# Shaping a helical minibinder against a Streptomyces DUF4259 protein

A histidine stands on one of the target's helices, with aromatic and acidic side chains around it, and both helices of the starting binder meet over its ring. The target is a DUF4259 domain-containing protein from Streptomyces, and the sequence shown may be one domain of it. Every structure here is computed, and every verdict on binding is drawn from those models without any measurement.

Target sequence: MAHWVAGQIADGSLDPAVGTHLIWADIAYDLGYPVELEPLVHCAHNLDGWEESWGVSVEELNGEAVEAAKQFLSKGSAVGAGD

Starting minibinder, 75 residues: SMKRIIEILESLIELTAMPLILIKKYKRIAKDKNSSEAERKISKKKIKKYKPFVKVAYDRHMKAVEEEIERIKNQ

Predicted structure:
């Protein structure tokens, strides 16, 4: 599930704010916030609070989320995706 | 090394700064007599959504700091 959402963020088919929110609020929450998802959860929080992100634009936050998604996909999990 | 401990603490601050700012904001709204009941309810829900990650991140990073201190002691 997380790989599928991250793939859609990385290739531009899913809005980074929507995708990272799903990862934070649904996927990571249900899994107990595994460490490999921390960068994507961080992006979700920054996008959710972008008005408090002094000096950082939404466009910059979106770019950081895309990069975080690419990094997540490139590392892969030791347990893999299962399927 | 002390550099590793500093890096762990900087990562914790980075991960938790925004959710802590938002928790503080929503606590203020939830206690404000001028807030509507809808605003209070939304604010309390937001706090519940942010807090679990802050706790997990804090506990994980502080454990890493403790482990690094033990490594330094055993050098």
């Amino acid at each position: 599930m997380a790989h599928w959402v991250a793939g859609q963020i990385a290739d531009g088919s899913l809005d980074p704010a929507v995708g990272t929110h799903l990862i934070w609020a649904d996927i990571a929450y249900d899994l107990g916030y595994p460490v490999e998802l921390e960068p994507l959860v961080h992006c979700a929080h920054n996008l959710d609070g972008w008005e408090e992100s002094w000096g950082v634009s939404v466009e910059e936050l979106n770019g950081e989320a895309v990069e975080a998604a690419k990094q997540f996909l490139s590392k892969g999990s030791a347990v893999g995706a299962g399927d | 090394s002390m550099k590793r401990i500093i890096e762990i603490l900087e990562s914790l601050i980075e991960l938790t700064a925004m959710p802590l700012i938002l928790i503080k904001k929503y606590k203020r709204i939830a206690k404000d007599k001028n807030s509507s009941e809808a605003e209070r309810k939304i604010s309390k829900k937001k706090i519940k959504k942010y807090k679990p990650f802050v706790k997990v991140a804090y506990d994980r990073h502080m454990k890493a700091v403790e482990e690094e201190i033990e490594r330094i002691k055993n050098q």

That histidine is target H45. Binder helix 1 runs past it, from target E38 and H42 to E52 and S53, while helix 2 lies against target W24, Y33 and V41. Each trial makes a replacement in the incumbent, the best design so far, and is judged against it. A replacement is carried forward only if it comes out ahead.

## The binder's loop and the contact faces of its helices

Trial 1. What does S35A do in the binder's loop?

Prediction: It comes out about level, and the incumbent stays. Neither serine nor alanine has a lasting contact with the target. Binder E14 stops resting against target H42, at no evident cost.

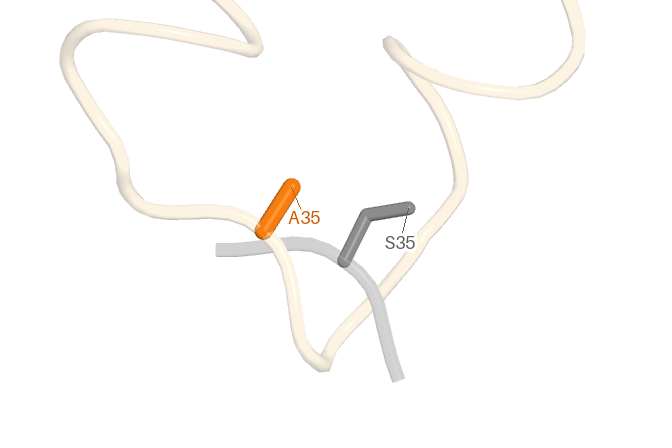
Binder S35A, with the old side chain gray and the new one orange; target residues, blue in the close-ups, are too distant to appear here. Dashes in these pictures mark polar contacts in a single prediction; some don't hold up in repeat predictions, and the text doesn't count them.

Trial 2. How does F53I fare in binder helix 2?

Prediction: It falls far behind. The phenylalanine lies among target Y33, E38, V41 and H45, and with isoleucine the binder cannot be placed reliably. A smaller, branched side chain probably cannot fill the space that suits a flat ring.

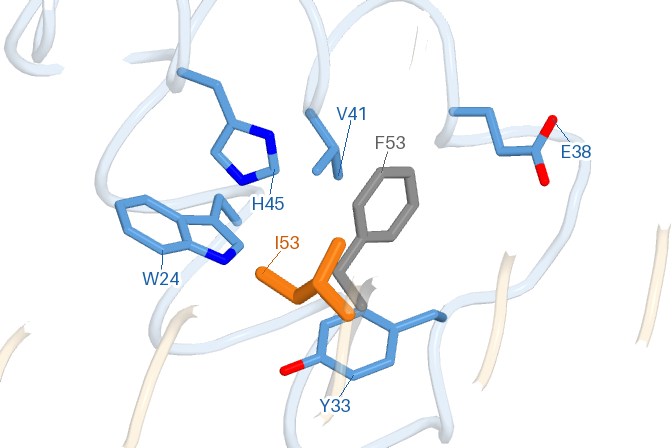
Binder F53I with target W24, Y33, E38, V41 and H45.

Trial 3. What follows from L15E in binder helix 1?

Prediction: The variant trails by a wide margin. Leucine rests against target E38 and H42, whereas glutamate leaves the model without a trustworthy arrangement of the complex. A likely cause is the negative charge brought next to target E38.

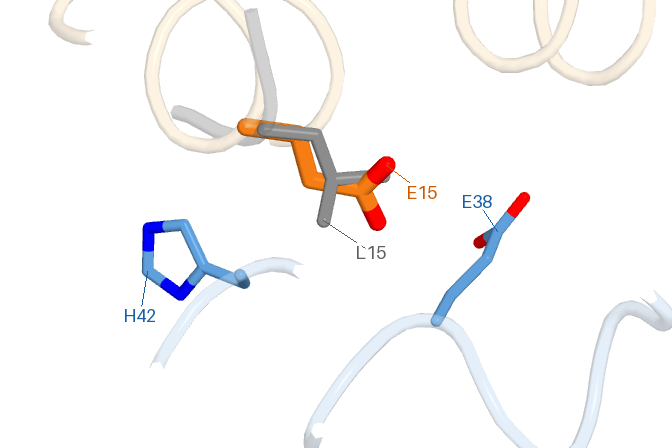
Binder L15E, laid onto the earlier design's pose, beside target E38 and H42.

Trial 4. Further along helix 1, what is the effect of K25S?

Prediction: This one comes out behind. The lysine forms a salt bridge with target E52, and with serine the binder's placement becomes uncertain. Serine has neither the reach nor the charge for that pairing, which may explain the loss.

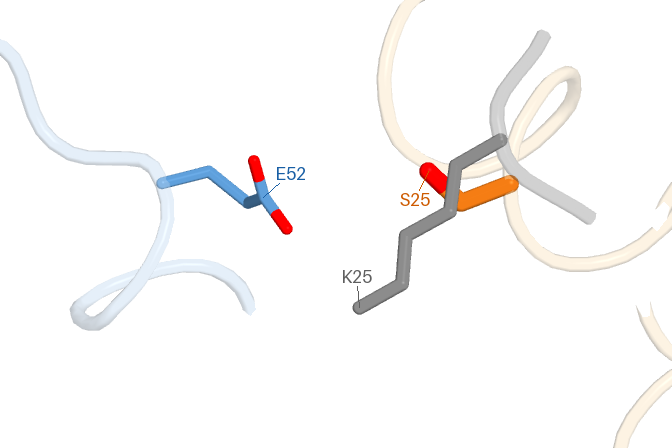
Binder K25S near target E52.

Trial 5. How does L15I compare with the incumbent?

Prediction: The two are roughly tied, so leucine stays. Isoleucine keeps the contact with target H42 and gives up the one with E38. Taken with L15E, this suggests that nonpolar character matters more here than exact shape.

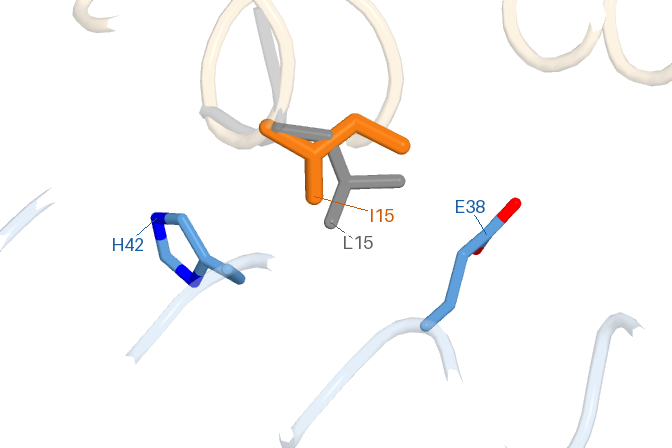
Binder L15I with target E38 and H42.

Trial 6. What happens with E14Y, next door in helix 1?

Prediction: It comes out ahead and becomes the incumbent. Glutamate lies against target H42, with a backbone hydrogen bond to it. Tyrosine preserves both and adds a further hydrogen bond to H42. That bond may account for the gain in this design, though the comparison does not establish a general preference for tyrosine.

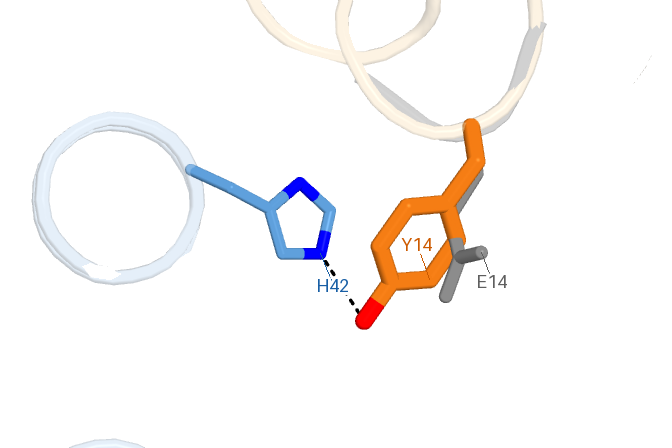
Binder E14Y beside target H42.

## The target's aromatic patch and acidic flanks

Trial 7. Where does K49R, in binder helix 2, leave the design?

Prediction: About where it was, and lysine is retained. In the incumbent, the lysine leans on target W24 and hydrogen-bonds to H21. Arginine keeps W24 and trades the H21 bond for contact with A25. Both side chains are long and positive, so they plausibly serve much the same purpose.

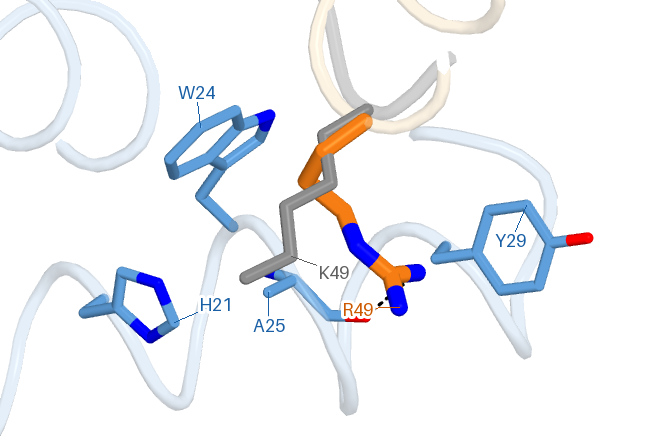
Binder K49R with target H21, W24, A25 and Y29.

Trial 8. What does R60L do, further down helix 2?

Prediction: It puts the design far behind. Arginine hydrogen-bonds to the backbone of target Y33, lies against V35 and forms a salt bridge with E38. Leucine can supply neither polar interaction, which is probably why no dependable binding position emerges.

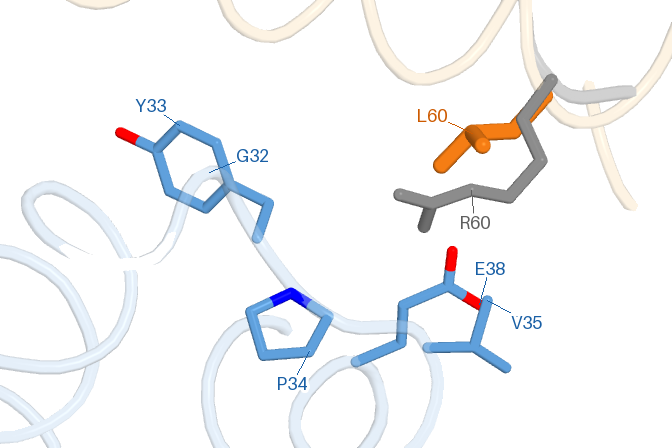
Binder R60L, laid onto the earlier design's pose, with target G32, Y33, P34, V35 and E38.

Trial 9. How does the design respond to P19H in helix 1?

Prediction: It drops well behind the incumbent, a large loss. Proline sits against target H45, and the histidine variant has no convincing docked arrangement. Although proline usually disturbs a helix, its compact ring or the bend it encourages may suit this spot, where histidine could crowd the target.

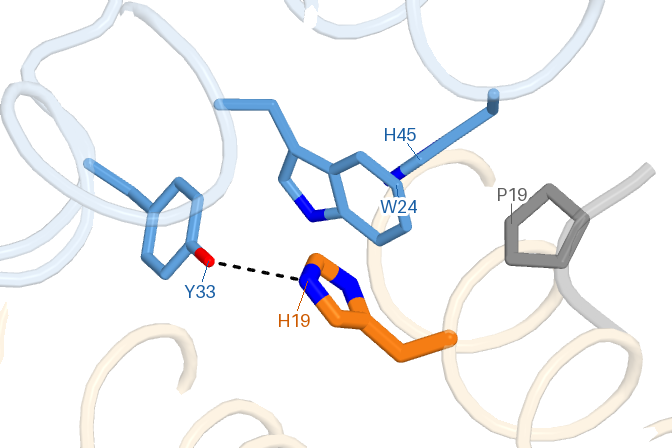
Binder P19H with target W24, Y33 and H45.

Trial 10. What comes of F53L in helix 2?

Prediction: Leucine finishes far behind. The model no longer settles on a position for the binder, whose phenylalanine nestles against target Y33, V41 and H45 in the incumbent. Since isoleucine fares similarly, being hydrophobic appears insufficient here.

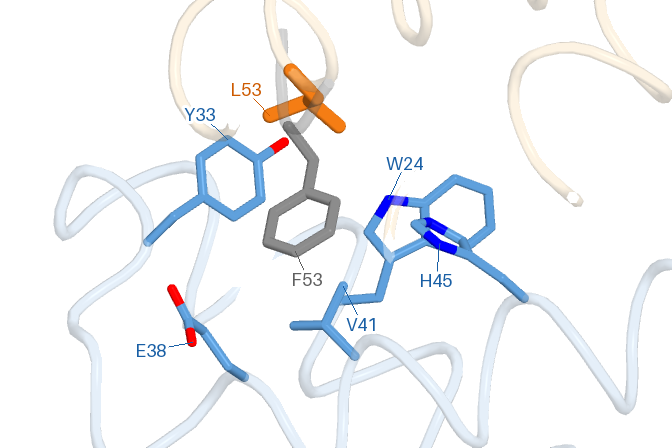
Binder F53L, laid onto the earlier design's pose, among target W24, Y33, E38, V41 and H45.

Trial 11. How does K25M fare in helix 1?

Prediction: It comes out behind by a large margin. The lysine's salt bridge to target E52 is removed, and the complex cannot be modelled with confidence. Methionine has roughly the length of lysine, so this trial and K25S together point to the positive charge as the useful feature.

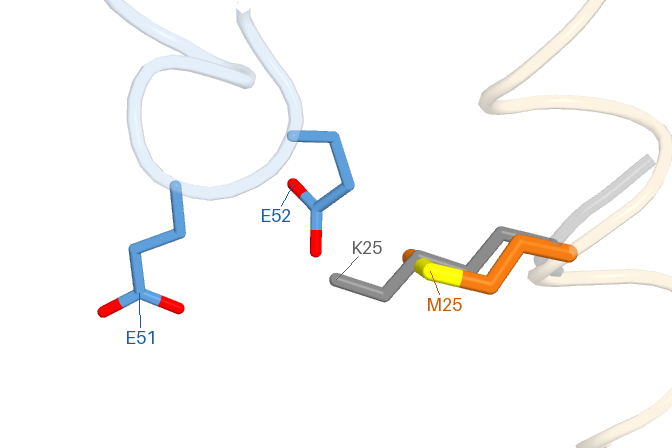
Binder K25M near target E51 and E52.

## The rim of the interface around target Y29 and beyond

Trial 12. What is the effect of Y26R, late in binder helix 1?

Prediction: The replacement moves ahead and joins Y14 in the incumbent. Neither side chain at position 26 touches the target consistently. Elsewhere, binder K49 gains a backbone hydrogen bond to target W24 and loses its bond to H21, while binder M18 and P52 lose contact with target G49 and Y33, respectively. These shifts do not explain the gain, although extra positive charge may suit an acidic target.

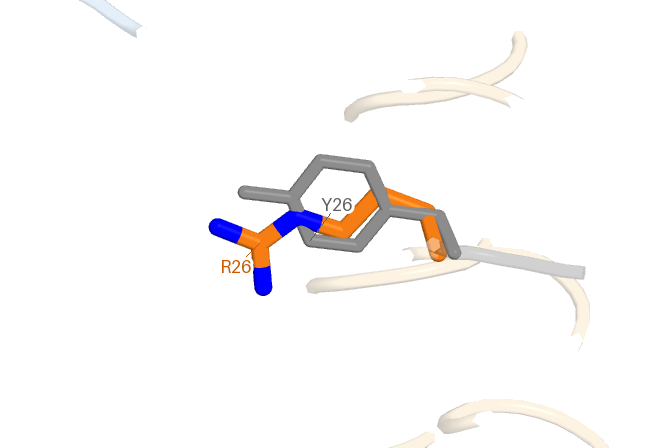
Binder Y26R, with no target residue near enough to be drawn.

Trial 13. What does P52A do in helix 2?

Prediction: Alanine comes out ahead and is carried forward with Y14 and R26. It touches target Y29, as the proline does just before the change. Binder L15, M18 and L22 gain contacts with target H42, G49 and D48, respectively. Meanwhile, the backbone hydrogen bonds from binder Y14 to target H42 and from binder K49 to target W24 disappear, and binder F53 parts from target E38. Alanine favors helices, so a more regular helix 2 may let the whole binder seat better.

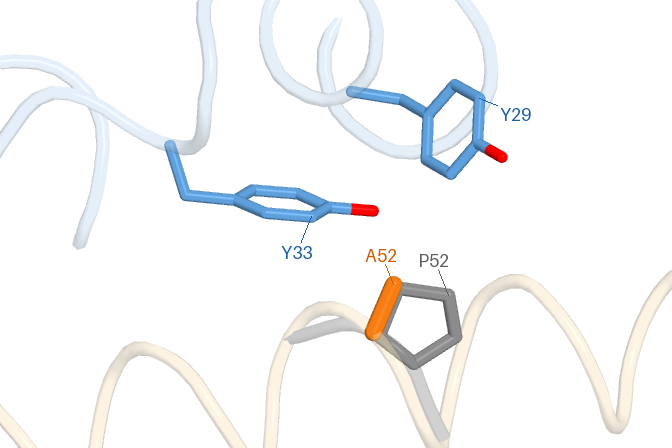
Binder P52A with target Y29 and Y33.

Trial 14. A turn earlier in helix 2, how does K49W compare?

Prediction: It lands behind the incumbent. By now the lysine lies along target W24, A25 and Y29, hydrogen-bonds to the backbone of A25, and has a backbone hydrogen bond to Y33. Tryptophan keeps the packing without those bonds, and binder L22 loses touch with target D48. A slender, flexible hydrogen-bond donor seems to fit better than a bulky ring.

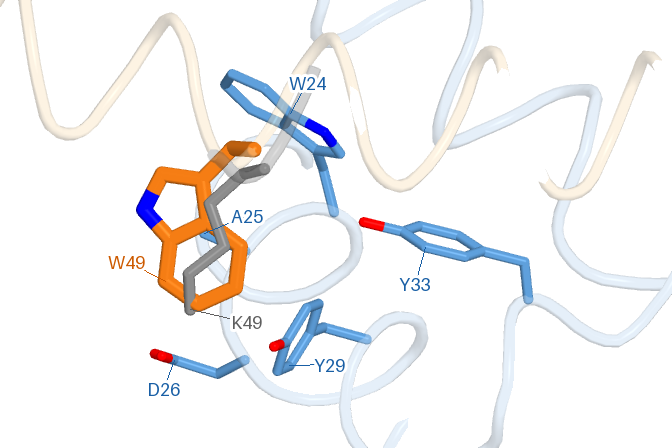
Binder K49W with target W24, A25, D26, Y29 and Y33.

## Along the target helix that carries H42 and H45

Trial 15. What follows from Y50V in binder helix 2?

Prediction: The design falls behind. Tyrosine spans target W24 and H45 and hydrogen-bonds to D48, while valine reaches only W24. Binder L22 shifts from target G49 to H45, binder L15 leaves target E38, and binder R26 gains a salt bridge with target D48. Either the lost H45 contact or the lost hydrogen bond could be responsible, and this trial cannot separate them.

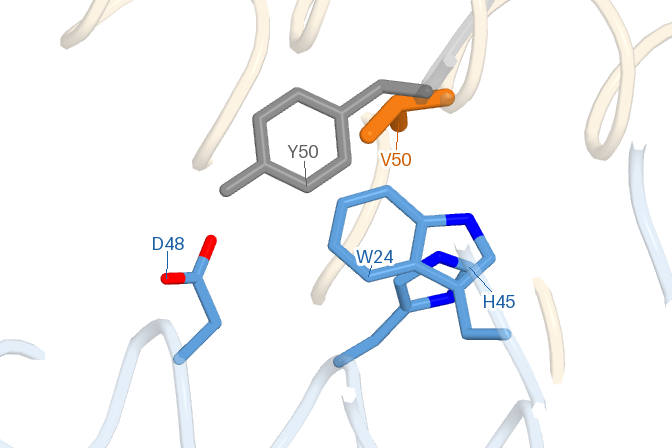
Binder Y50V with target W24, H45 and D48.

Trial 16. Where does R60M, in helix 2, leave the design?

Prediction: Behind the incumbent. Methionine only grazes target Y33, V35 and E38, all of which arginine engages, and binder L15 slips off target H42. As with leucine, the likely problem is that a nonpolar side chain cannot replace the salt bridge or the hydrogen bond to the target's backbone.

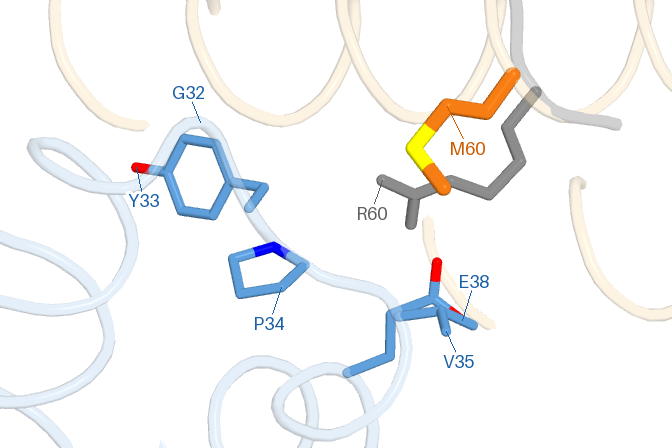
Binder R60M with target G32, Y33, P34, V35 and E38.

Trial 17. What does F53L do now that the binder carries R26 and A52?

Prediction: It again comes out far behind. This time leucine touches target Y33, V41 and H45, just as phenylalanine does. Binder L15 loses target H42, while new polar links join binder Y14, R26 and R60 to target H42, D48 and G32, respectively. The contacts alone do not explain so large a drop. Presumably the aromatic ring fits the same neighbors more closely.

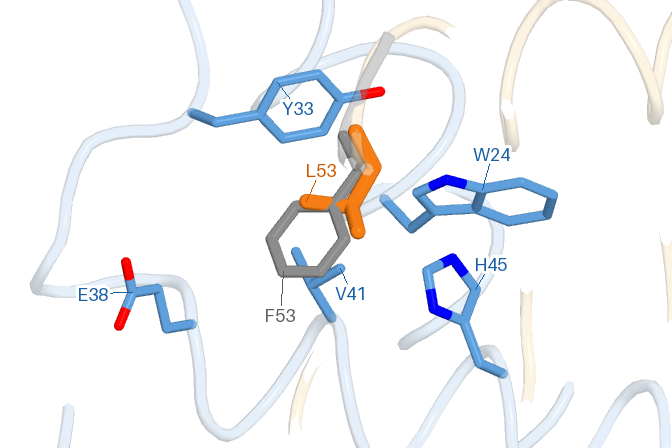
Binder F53L among target W24, Y33, E38, V41 and H45.

Trial 18. How does Y50L fare in helix 2?

Prediction: It draws about level, so tyrosine stays. Leucine reaches both target W24 and H45 but makes no hydrogen bond to D48. As with valine, binder R26 pairs with target D48, binder L22 meets target H45, and binder L15 leaves target E38. The contrast with valine suggests that reaching H45 from position 50 matters more than the tyrosine's hydroxyl.

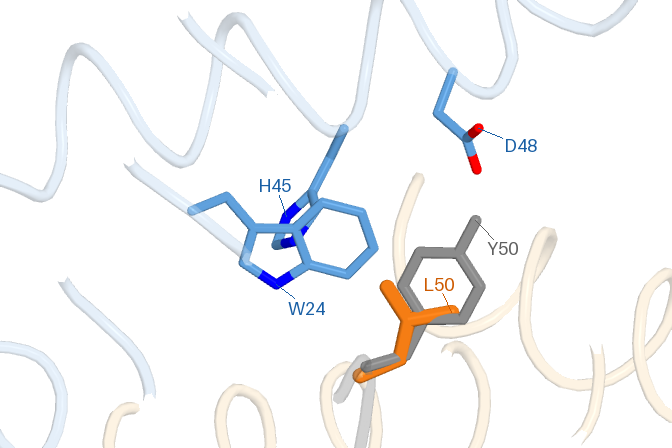
Binder Y50L with target W24, H45 and D48.

Trial 19. What happens with Y14E, which restores the starting residue in helix 1?

Prediction: Glutamate comes out ahead and enters the incumbent. Tyrosine rests on target H42 and hydrogen-bonds to it, whereas glutamate hardly brushes it, so the contacts do not account for the gain. The opposite replacement comes out ahead in trial 6, before R26 and A52 are present, which suggests that the preference here depends on the rest of the binder.

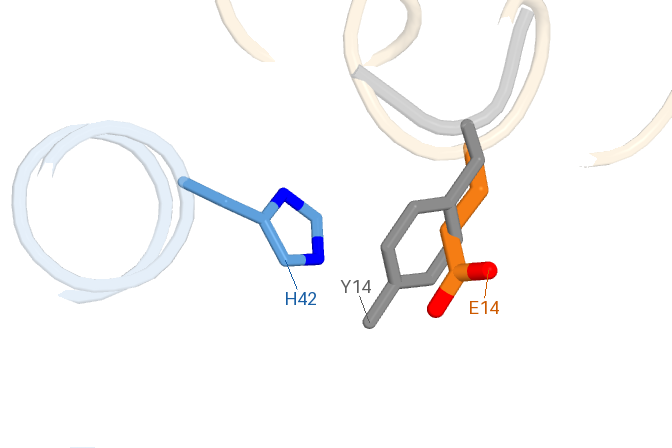
Binder Y14E beside target H42.

## The whole interface

The best design overall is the incumbent after trial 19: SMKRIIEILESLIELTAMPLILIKKRKRIAKDKNSSEAERKISKKKIKKYKAFVKVAYDRHMKAVEEEIERIKNQ

It comes out far ahead of the start in the prediction, and its interface is modelled with confidence. With position 14 back to glutamate, it differs from the start only by Y26R and P52A.

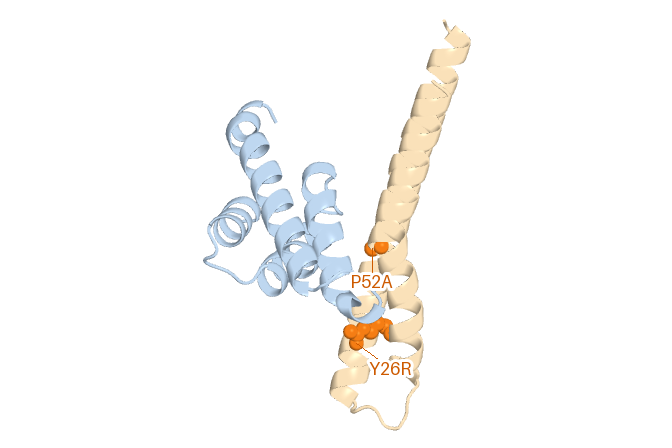
The whole final complex, with the target pale blue, the binder pale orange, and the changed side chains, R26 and A52, as orange spheres.

At the center of the site, the predictions favor close packing around target H45. That means an aromatic ring at binder position 53, a side chain at 50 that reaches both target W24 and H45, such as tyrosine or leucine, and proline over histidine at 19. Nearby, position 15 suits a nonpolar leucine or isoleucine. Binder M18, I21, L22 and V56 add packing, and binder K46 pairs with target D48, but no trial tests them.

Around this center, the models favor long, positive side chains. Binder R60 engages target E38 and the backbone of Y33. Binder K25 pairs with a target glutamate, E52 at the start and E51 in the final design. Lysine or arginine serves at binder position 49, beside target W24. Alanine is preferred to proline at binder position 52 and arginine to tyrosine at 26, although neither gains a direct contact when introduced. Position 14 is worth retesting whenever the rest of the binder changes.

For predicted binding, the replacements to avoid are those that put an acid at binder position 15, remove the positive charge at 25 or 60, add bulk at 19, place tryptophan at 49, shorten 50 to valine, or exchange the ring at 53 for an aliphatic side chain.